# Swaps in a minibinder against a Nudix hydrolase domain-containing protein

The binder covers a mixed surface on its target, a Nudix hydrolase domain-containing protein: strands bearing aromatic side chains, a cluster of helical glutamates, and loops that expose a tryptophan and several backbone groups. The binder is a helical miniprotein of 94 residues.

Target sequence: MQGDGDGWVFDADGQRYWGRHGAAGLLLTAPLGDDVDGIAVLLQHRAVWSHQGGTWGLPGGARDSHETVEQAAVREAHEEAGIAASDLEVTDSVVTHRASSGWTYTTVIARTAHQITTVANGESAELRWVPSTSVADLPLHPGLALAWPALVDRLQF

Starting binder: MRPLTPEEEAQVEELLAQPPPGVSDYDKHLYRGIKRVDPEAAELLETTEFTEEEAEALRQMFAAVYVLYGPRPTDEQIGELGEAIKEFIYRRAQ

Predicted complex (target, then binder):
Amino acid sequence: MQGDGDGWVFDADGQRYWGRHGAAGLLLTAPLGDDVDGIAVLLQHRAVWSHQGGTWGLPGGARDSHETVEQAAVREAHEEAGIAASDLEVTDSVVTHRASSGWTYTTVIARTAHQITTVANGESAELRWVPSTSVADLPLHPGLALAWPALVDRLQF
Amino acid sequence: MRPLTPEEEAQVEELLAQPPPGVSDYDKHLYRGIKRVDPEAAELLETTEFTEEEAEALRQMFAAVYVLYGPRPTDEQIGELGEAIKEFIYRRAQ
Repeated sequence: MQGDGDGWVFDADGQRYWGRHGAAGLLLTAPLGDDVDGIAVLLQHRAVWSHQGGTWGLPGGARDSHETVEQAAVREAHEEAGIAASDLEVTDSVVTHRASSGWTYTTVIARTAHQITTVANGESAELRWVPSTSVADLPLHPGLALAWPALVDRLQF
Repeated sequence: MRPLTPEEEAQVEELLAQPPPGVSDYDKHLYRGIKRVDPEAAELLETTEFTEEEAEALRQMFAAVYVLYGPRPTDEQIGELGEAIKEFIYRRAQ
């Protein structure tokens, strides 16, 4: 897979964004448990040496020009968490940040039948299934923290 | 890696201060390069517990790669980062 998405995009106020074609992350949901109402979401505990390290966010990354945002989010979830595309169903996509330059971050919402076992790839300290009602209690990556109220309203199960 | 000029230091600080989500994936790009080029450095990043001060120093090292080498550093330049990481981590053990 060629990474033609790598690179900075600048907006009018001088802020820069990584991803020549925008970026996407995956908000993966599963039932809290058998015969339990509610849902859990998969969160990534970011490595402390990364930008905003030590906070909790979504698997994700820059989109390549040949991909849809959904394809990019699923690819990154596979690379970062070992999630197979065959185990999930994309149900929604929401632009959760739009820069004045037109750069966008899209949160792709998907579901799976159960809280599948993940395989961390070293970019994170851990991956964890978190009840949706507990997400706001974690030290969230600022981008996720700003988006979470709108995202939680869109969850389907 | 060479010492940064004051202007380059300001660019590192600007990069690190930018709000997410826009800047977070550059570090991921570099980490994947390190894993390919210098697996020992990648393993040290994965297995070492860092103080917040140490984590910040590492974040500055990652940002410096962009400032010095741009968005697509060569394998040799990624190797320089790997050596800097190993030197940083091993030095703390003394």

All structures and outcomes here come from computation, and none from measurement. Swaps are always in the binder, and each mutant is built on and compared with the current lead, the best design so far.

## Y31Q and L45I

The Y31Q and L45I mutant is predicted to underperform the starting design. Binder Y31 originally lies against target W49, G122 and E123 and hydrogen-bonds to the N121 backbone, while binder L45 also touches target W49. The mutant cannot be placed reliably, so its contacts offer no explanation.

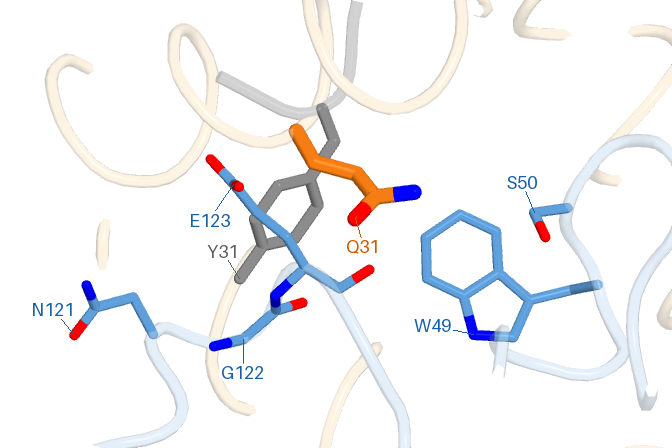
Y31Q near target W49 and N121–E123, with the old side chain gray, the new one orange and target residues blue. These views use one predicted model apiece and draw its polar contacts as dashes; the discussion ignores those that don't recur across predictions.

## K28E and F62T

Checked in silico, K28E with F62T looks like a large downgrade. Binder K28 forms salt bridges with target E76 and E80, and binder F62 rests on target W49. The mutant's placement is uncertain, but a glutamate would plausibly repel the acidic cluster, and threonine offers the tryptophan less surface.

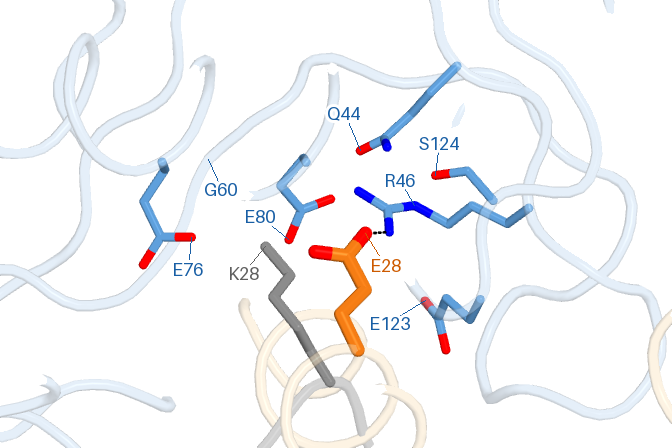
K28E beside target G60, E76, E80 and E123.

## G22N and E46Y

After G22N and E46Y, the modelled interaction is essentially undisturbed. Binder position 22 trades a backbone hydrogen bond with target W18 for packing against target Y105, and the new tyrosine touches target G122 as the glutamate did. Gains and losses may cancel, and the starting design remains the current lead.

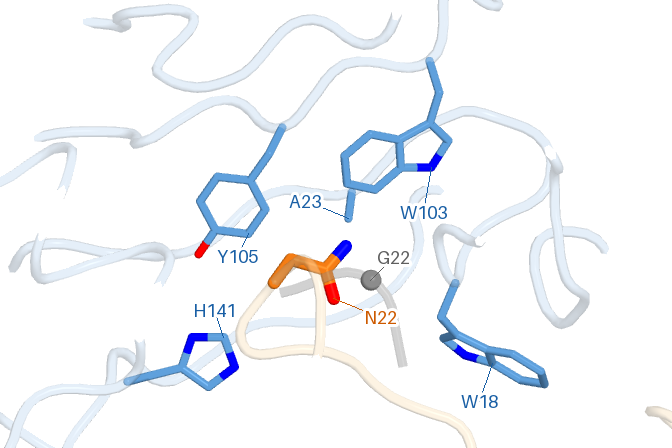
G22N near target W18 and Y105, with the old binder laid onto the new pose.

## L15H, K28Y, R32K and E46R

With L15H, K28Y, R32K and E46R, predictions suggest the binder may well hold the target just as before. Binder Y28 leaves the glutamates for target A47 and W49, and binder K32 bridges only to target E79, where arginine also reached E76, E80 and E123. Binder H15 adds contact with target W8 and a hydrogen bond to R16, while position 46 stays against target G122. The new contacts may offset the lost charge pairs. None of these swaps is kept.

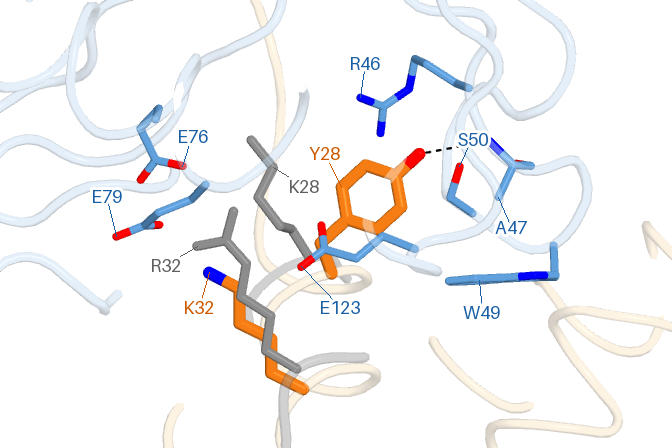
K28Y and R32K among target A47, W49, E76 and E79.

## E46R and Y66D

The E46R and Y66D mutant is expected to bind far more strongly than the current lead, and replaces it. In binder helix 4, Y66 leaned on target W8, whereas D66 forms a salt bridge with target R16. Binder R46, in helix 3, still touches target G122. The new charge pair is a plausible source of the gain, though neither swap is tested alone.

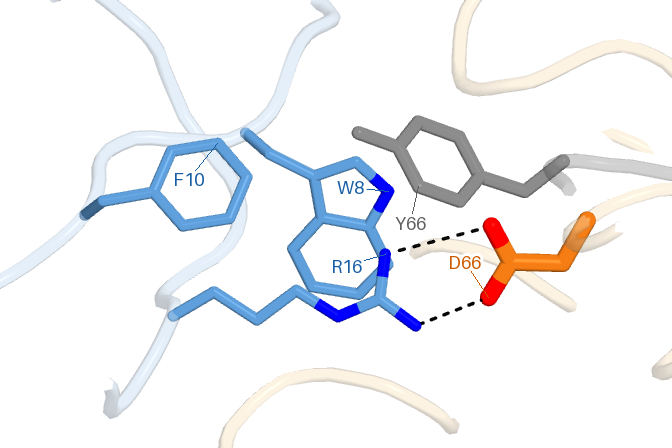
Y66D beside target W8, F10 and R16.

## R32A, L45Q, R59I and R72Y

The set R32A, L45Q, R59I and R72Y falls far below the current lead in prediction. Binder A32 loses all the arginine's salt bridges, and I59 gives up hydrogen bonds to the backbone of target V48 and S50 while still touching H51. Binder Q45 and Y72 gain bonds to the backbone of target V48 and W8, respectively, and the binder shifts. These additions apparently cannot replace the lost polar contacts.

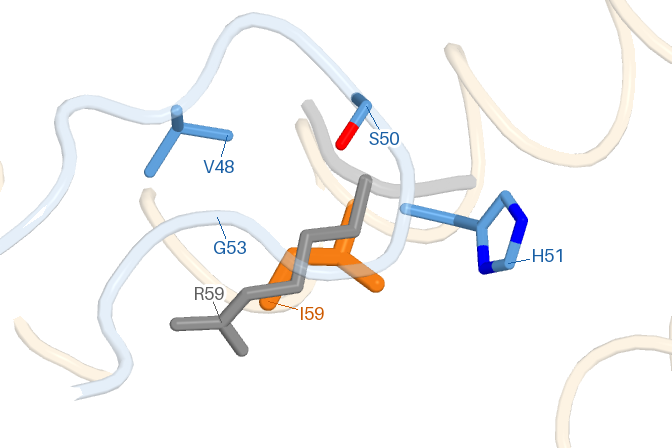
R59I near target V48, S50 and H51, with the old binder superimposed on the new pose.

## Y31G and R32E

In silico, Y31G with R32E looks like a severe downgrade. Glycine removes the ring that lay against target W49, G122 and E123. Binder E32 puts a negative charge beside target E123, where arginine paired with the acidic cluster, and the binder moves. Lost packing and repulsion probably both contribute.

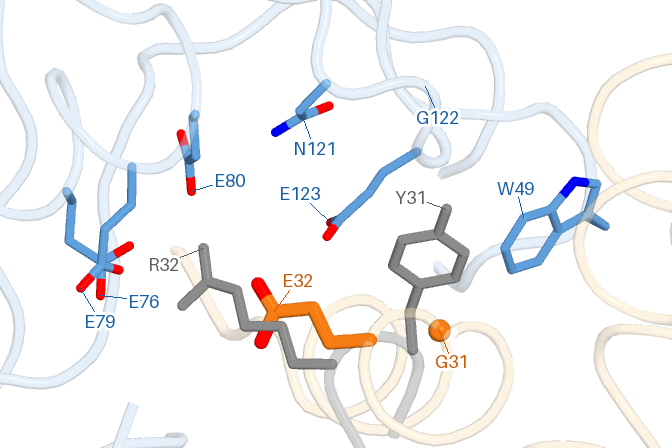
R32E and Y31G facing target W49, E76, E79, E80 and E123.

## V23P and D27E

Due to V23P and D27E, the predicted interaction is reinforced, and this mutant becomes the current lead. At the start of binder helix 2, V23 touched target H51; P23 instead meets target Y105 and H141, and its backbone hydrogen-bonds to target R46. Binder E27 retains contact with target S50 and H51 and also reaches W49. Proline often suits a helix's first turn and glutamate adds reach, so either could help.

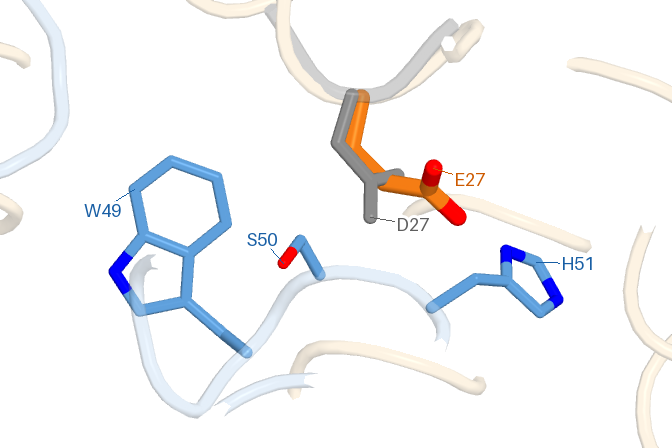
D27E alongside target W49, S50 and H51.

## L15Y and R46I

The L15Y and R46I mutant is expected to bind more weakly than the current lead. In that lead, binder R46 hydrogen-bonds to the backbone of target A120 and G122, whereas isoleucine only rests against G122. Binder Y15 keeps the leucine's contact with target R16 and adds W8 and H51, which seems too little to compensate.

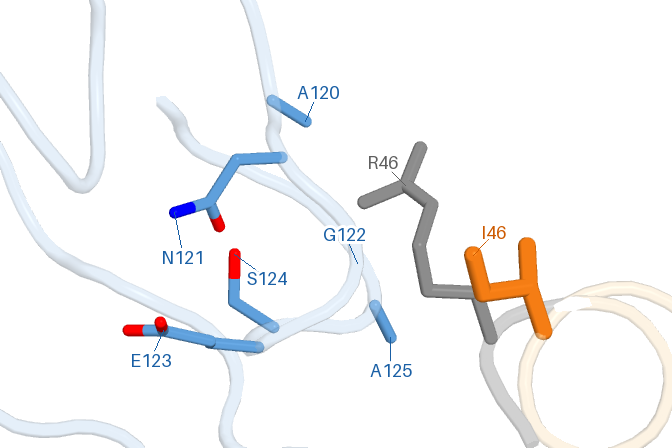
Binder swap R46I beside the target loop from A120 to A125.

## E27I and Y31F

The E27I and Y31F mutant matches the current lead in prediction and is not carried forward. Binder I27 loses the hydrogen bond to target H51 but still covers W49, S50 and H51. Binder F31 keeps the tyrosine's packing partners. This suggests that packing matters more here than the charge at 27 or the hydroxyl at 31.

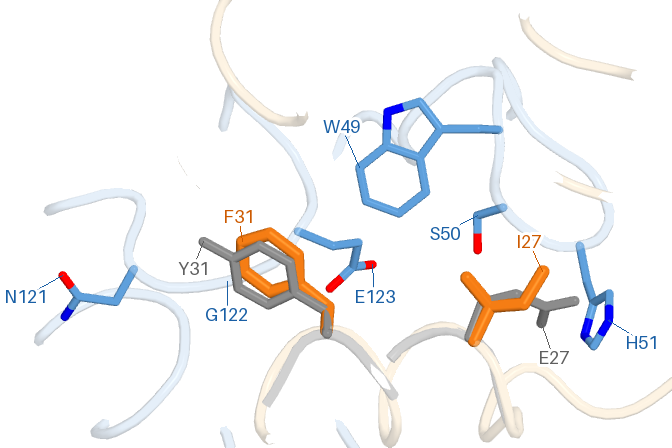
Y31F and E27I against target W49–H51 and N121–E123.

## Y31H, R32K, R46G and F50A

Checked computationally, Y31H, R32K, R46G and F50A together look like a major step down. Binder H31 keeps the ring's contacts, and K32 still pairs with target E76, E79 and E80. However, binder G46 lets go of the target's A120–E123 loop, and A50 only grazes target V48, where phenylalanine covered V48 and W49. The two truncations are the likelier causes, but are not isolated.

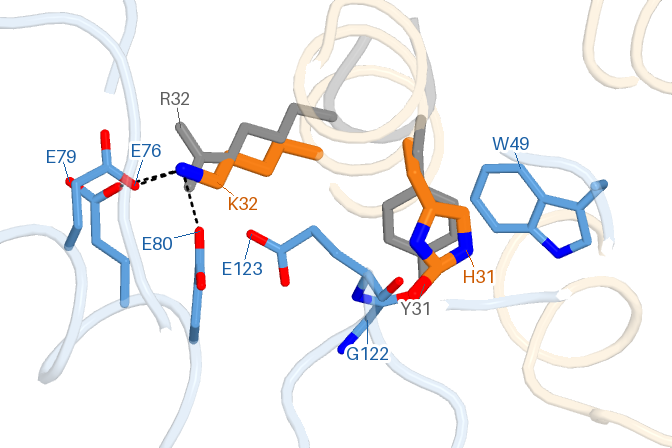
R32K and Y31H near target W49, E76, E79, E80 and G122.

## Y31Q and K35N

Due to Y31Q and K35N, the modelled interaction is badly undermined. Binder Q31 touches target W49 but no longer spans to G122 and E123. Binder N35 loses the lysine's hydrogen bond to the target N121 backbone. Both swaps appear to loosen helix 2 from the same target loop.

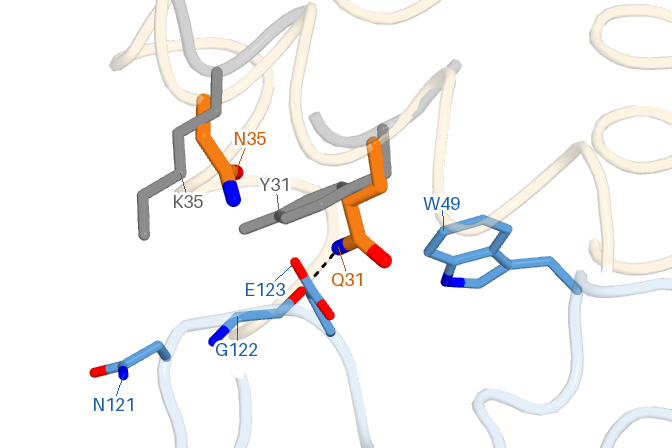
Y31Q and K35N beside target W49, N121, G122 and E123.

## P20G and E27D

With P20G and E27D, the binder is predicted to hold the target less avidly. Binder G20 exchanges proline's packing against target W8 and H51 for a backbone hydrogen bond to H141. The shorter D27 still meets target S50 and bonds to the H51 backbone, but stops packing against W49 and H51. Reduced packing and a more flexible binder loop could explain the decline.

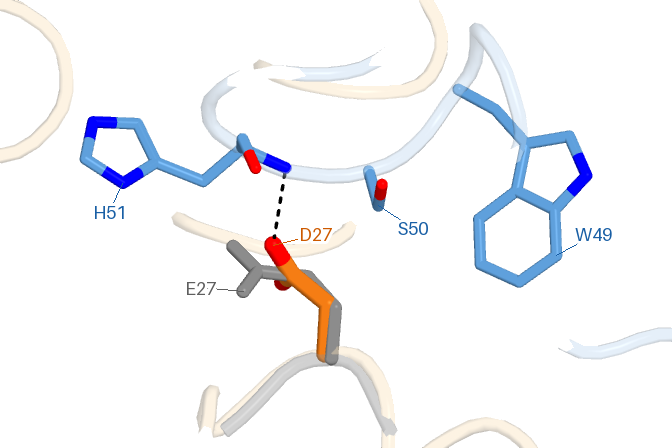
E27D next to target W49, S50 and H51.

## Q18E, P23H, Y31N and R32N

The Q18E, P23H, Y31N and R32N mutant is expected to show far weaker binding than the current lead. Binder H23 adds contacts with target G143 and L144, while position 18 stays marginal. Binder N31 loses target G122, and N32 forfeits the salt bridges to target E76, E79 and E80. Those losses probably outweigh anything the histidine adds.

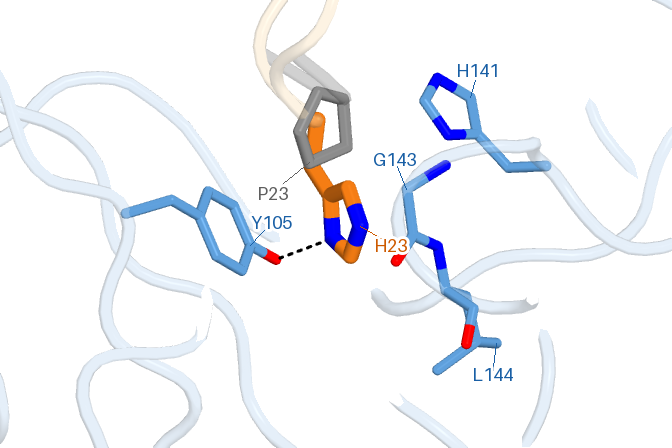
P23H among target Y105, H141, G143 and L144.

## K28N and L58Y

The pair K28N and L58Y is computed to underperform the current lead. Binder K28 bonds to the target G60 backbone and forms a salt bridge with E80; asparagine replaces these with a neutral hydrogen bond to E80. Binder Y58 only brushes target W49, which leucine sat against. Either loss could be responsible.

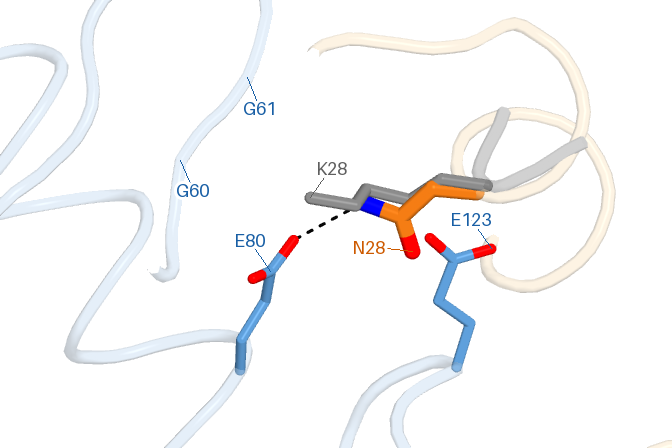
K28N near target G60, G61, E80 and E123.

## P19G, P21Y, H29L and Y31F

Checked in silico, the combination of P19G, P21Y, H29L and Y31F looks like an upgrade, and it becomes the current lead. Binder P21 touched target Q15 and Y17, whereas Y21 nestles among target Y17, H97, W103, Y105 and G143 and pairs its backbone with that of W18. Binder G19 replaces packing against target H51 with a backbone hydrogen bond. Binder L29 stays against target D6 and W18 but loses the bond to D6, and F31 preserves the ring's contacts. Filling the aromatic patch is a plausible reason for the gain, though the four swaps share the result.

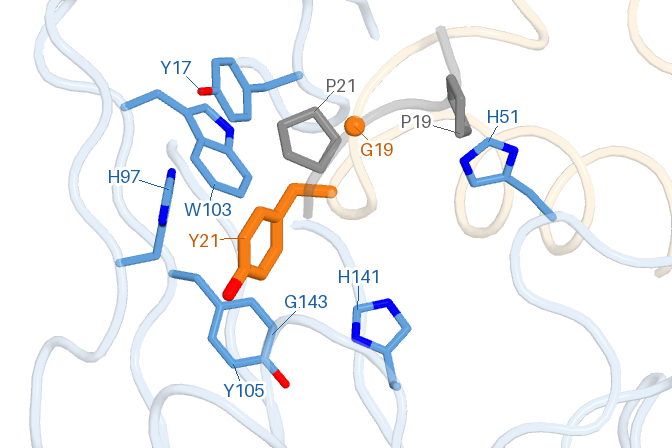
P21Y and P19G with target Y17, H51, H97, W103 and Y105.

## The design with P19G, P21Y, V23P, D27E, H29L, Y31F, E46R and Y66D

The best design overall carries these eight swaps. It is predicted to be far better than the start, and its interface is modelled with confidence.

Final binder: MRPLTPEEEAQVEELLAQGPYGPSDYEKLLFRGIKRVDPEAAELLRTTEFTEEEAEALRQMFAAVDVLYGPRPTDEQIGELGEAIKEFIYRRAQ

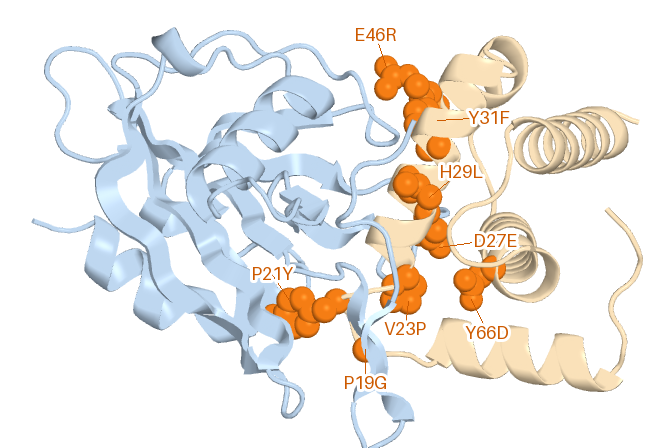
The whole final complex, with the target pale blue, the binder pale orange and side chains that differ from the start as orange spheres.

## What this target wants from a binder

Because every mutant combines swaps, preferences at single positions are inferences. The predictions favor positive side chains at binder 28 and 32, facing target E76, E79 and E80, although a mutant with Y28 and K32 holds level while making other contacts. They favor phenylalanine or tyrosine at binder 31, spanning target W49 and G122–E123, with binder L45, F50, L58 and F62 surrounding that tryptophan. At binder 27, either glutamate or isoleucine covers the target's W49–H51 loop.

Around this core, the predictions favor long hydrogen-bond donors at binder K35, R46 and R59 to reach the target's loop backbones. They also favor aspartate at binder 66 opposite target R16, tyrosine at binder 21 in the aromatic patch, and proline at the start of helix 2.

The changes to avoid are acids facing the glutamate cluster, loss of the positive charge at binder 32, small or polar replacements for the ring at 31, and trimming the side chains that enclose target W49 or reach its A120–E123 loop.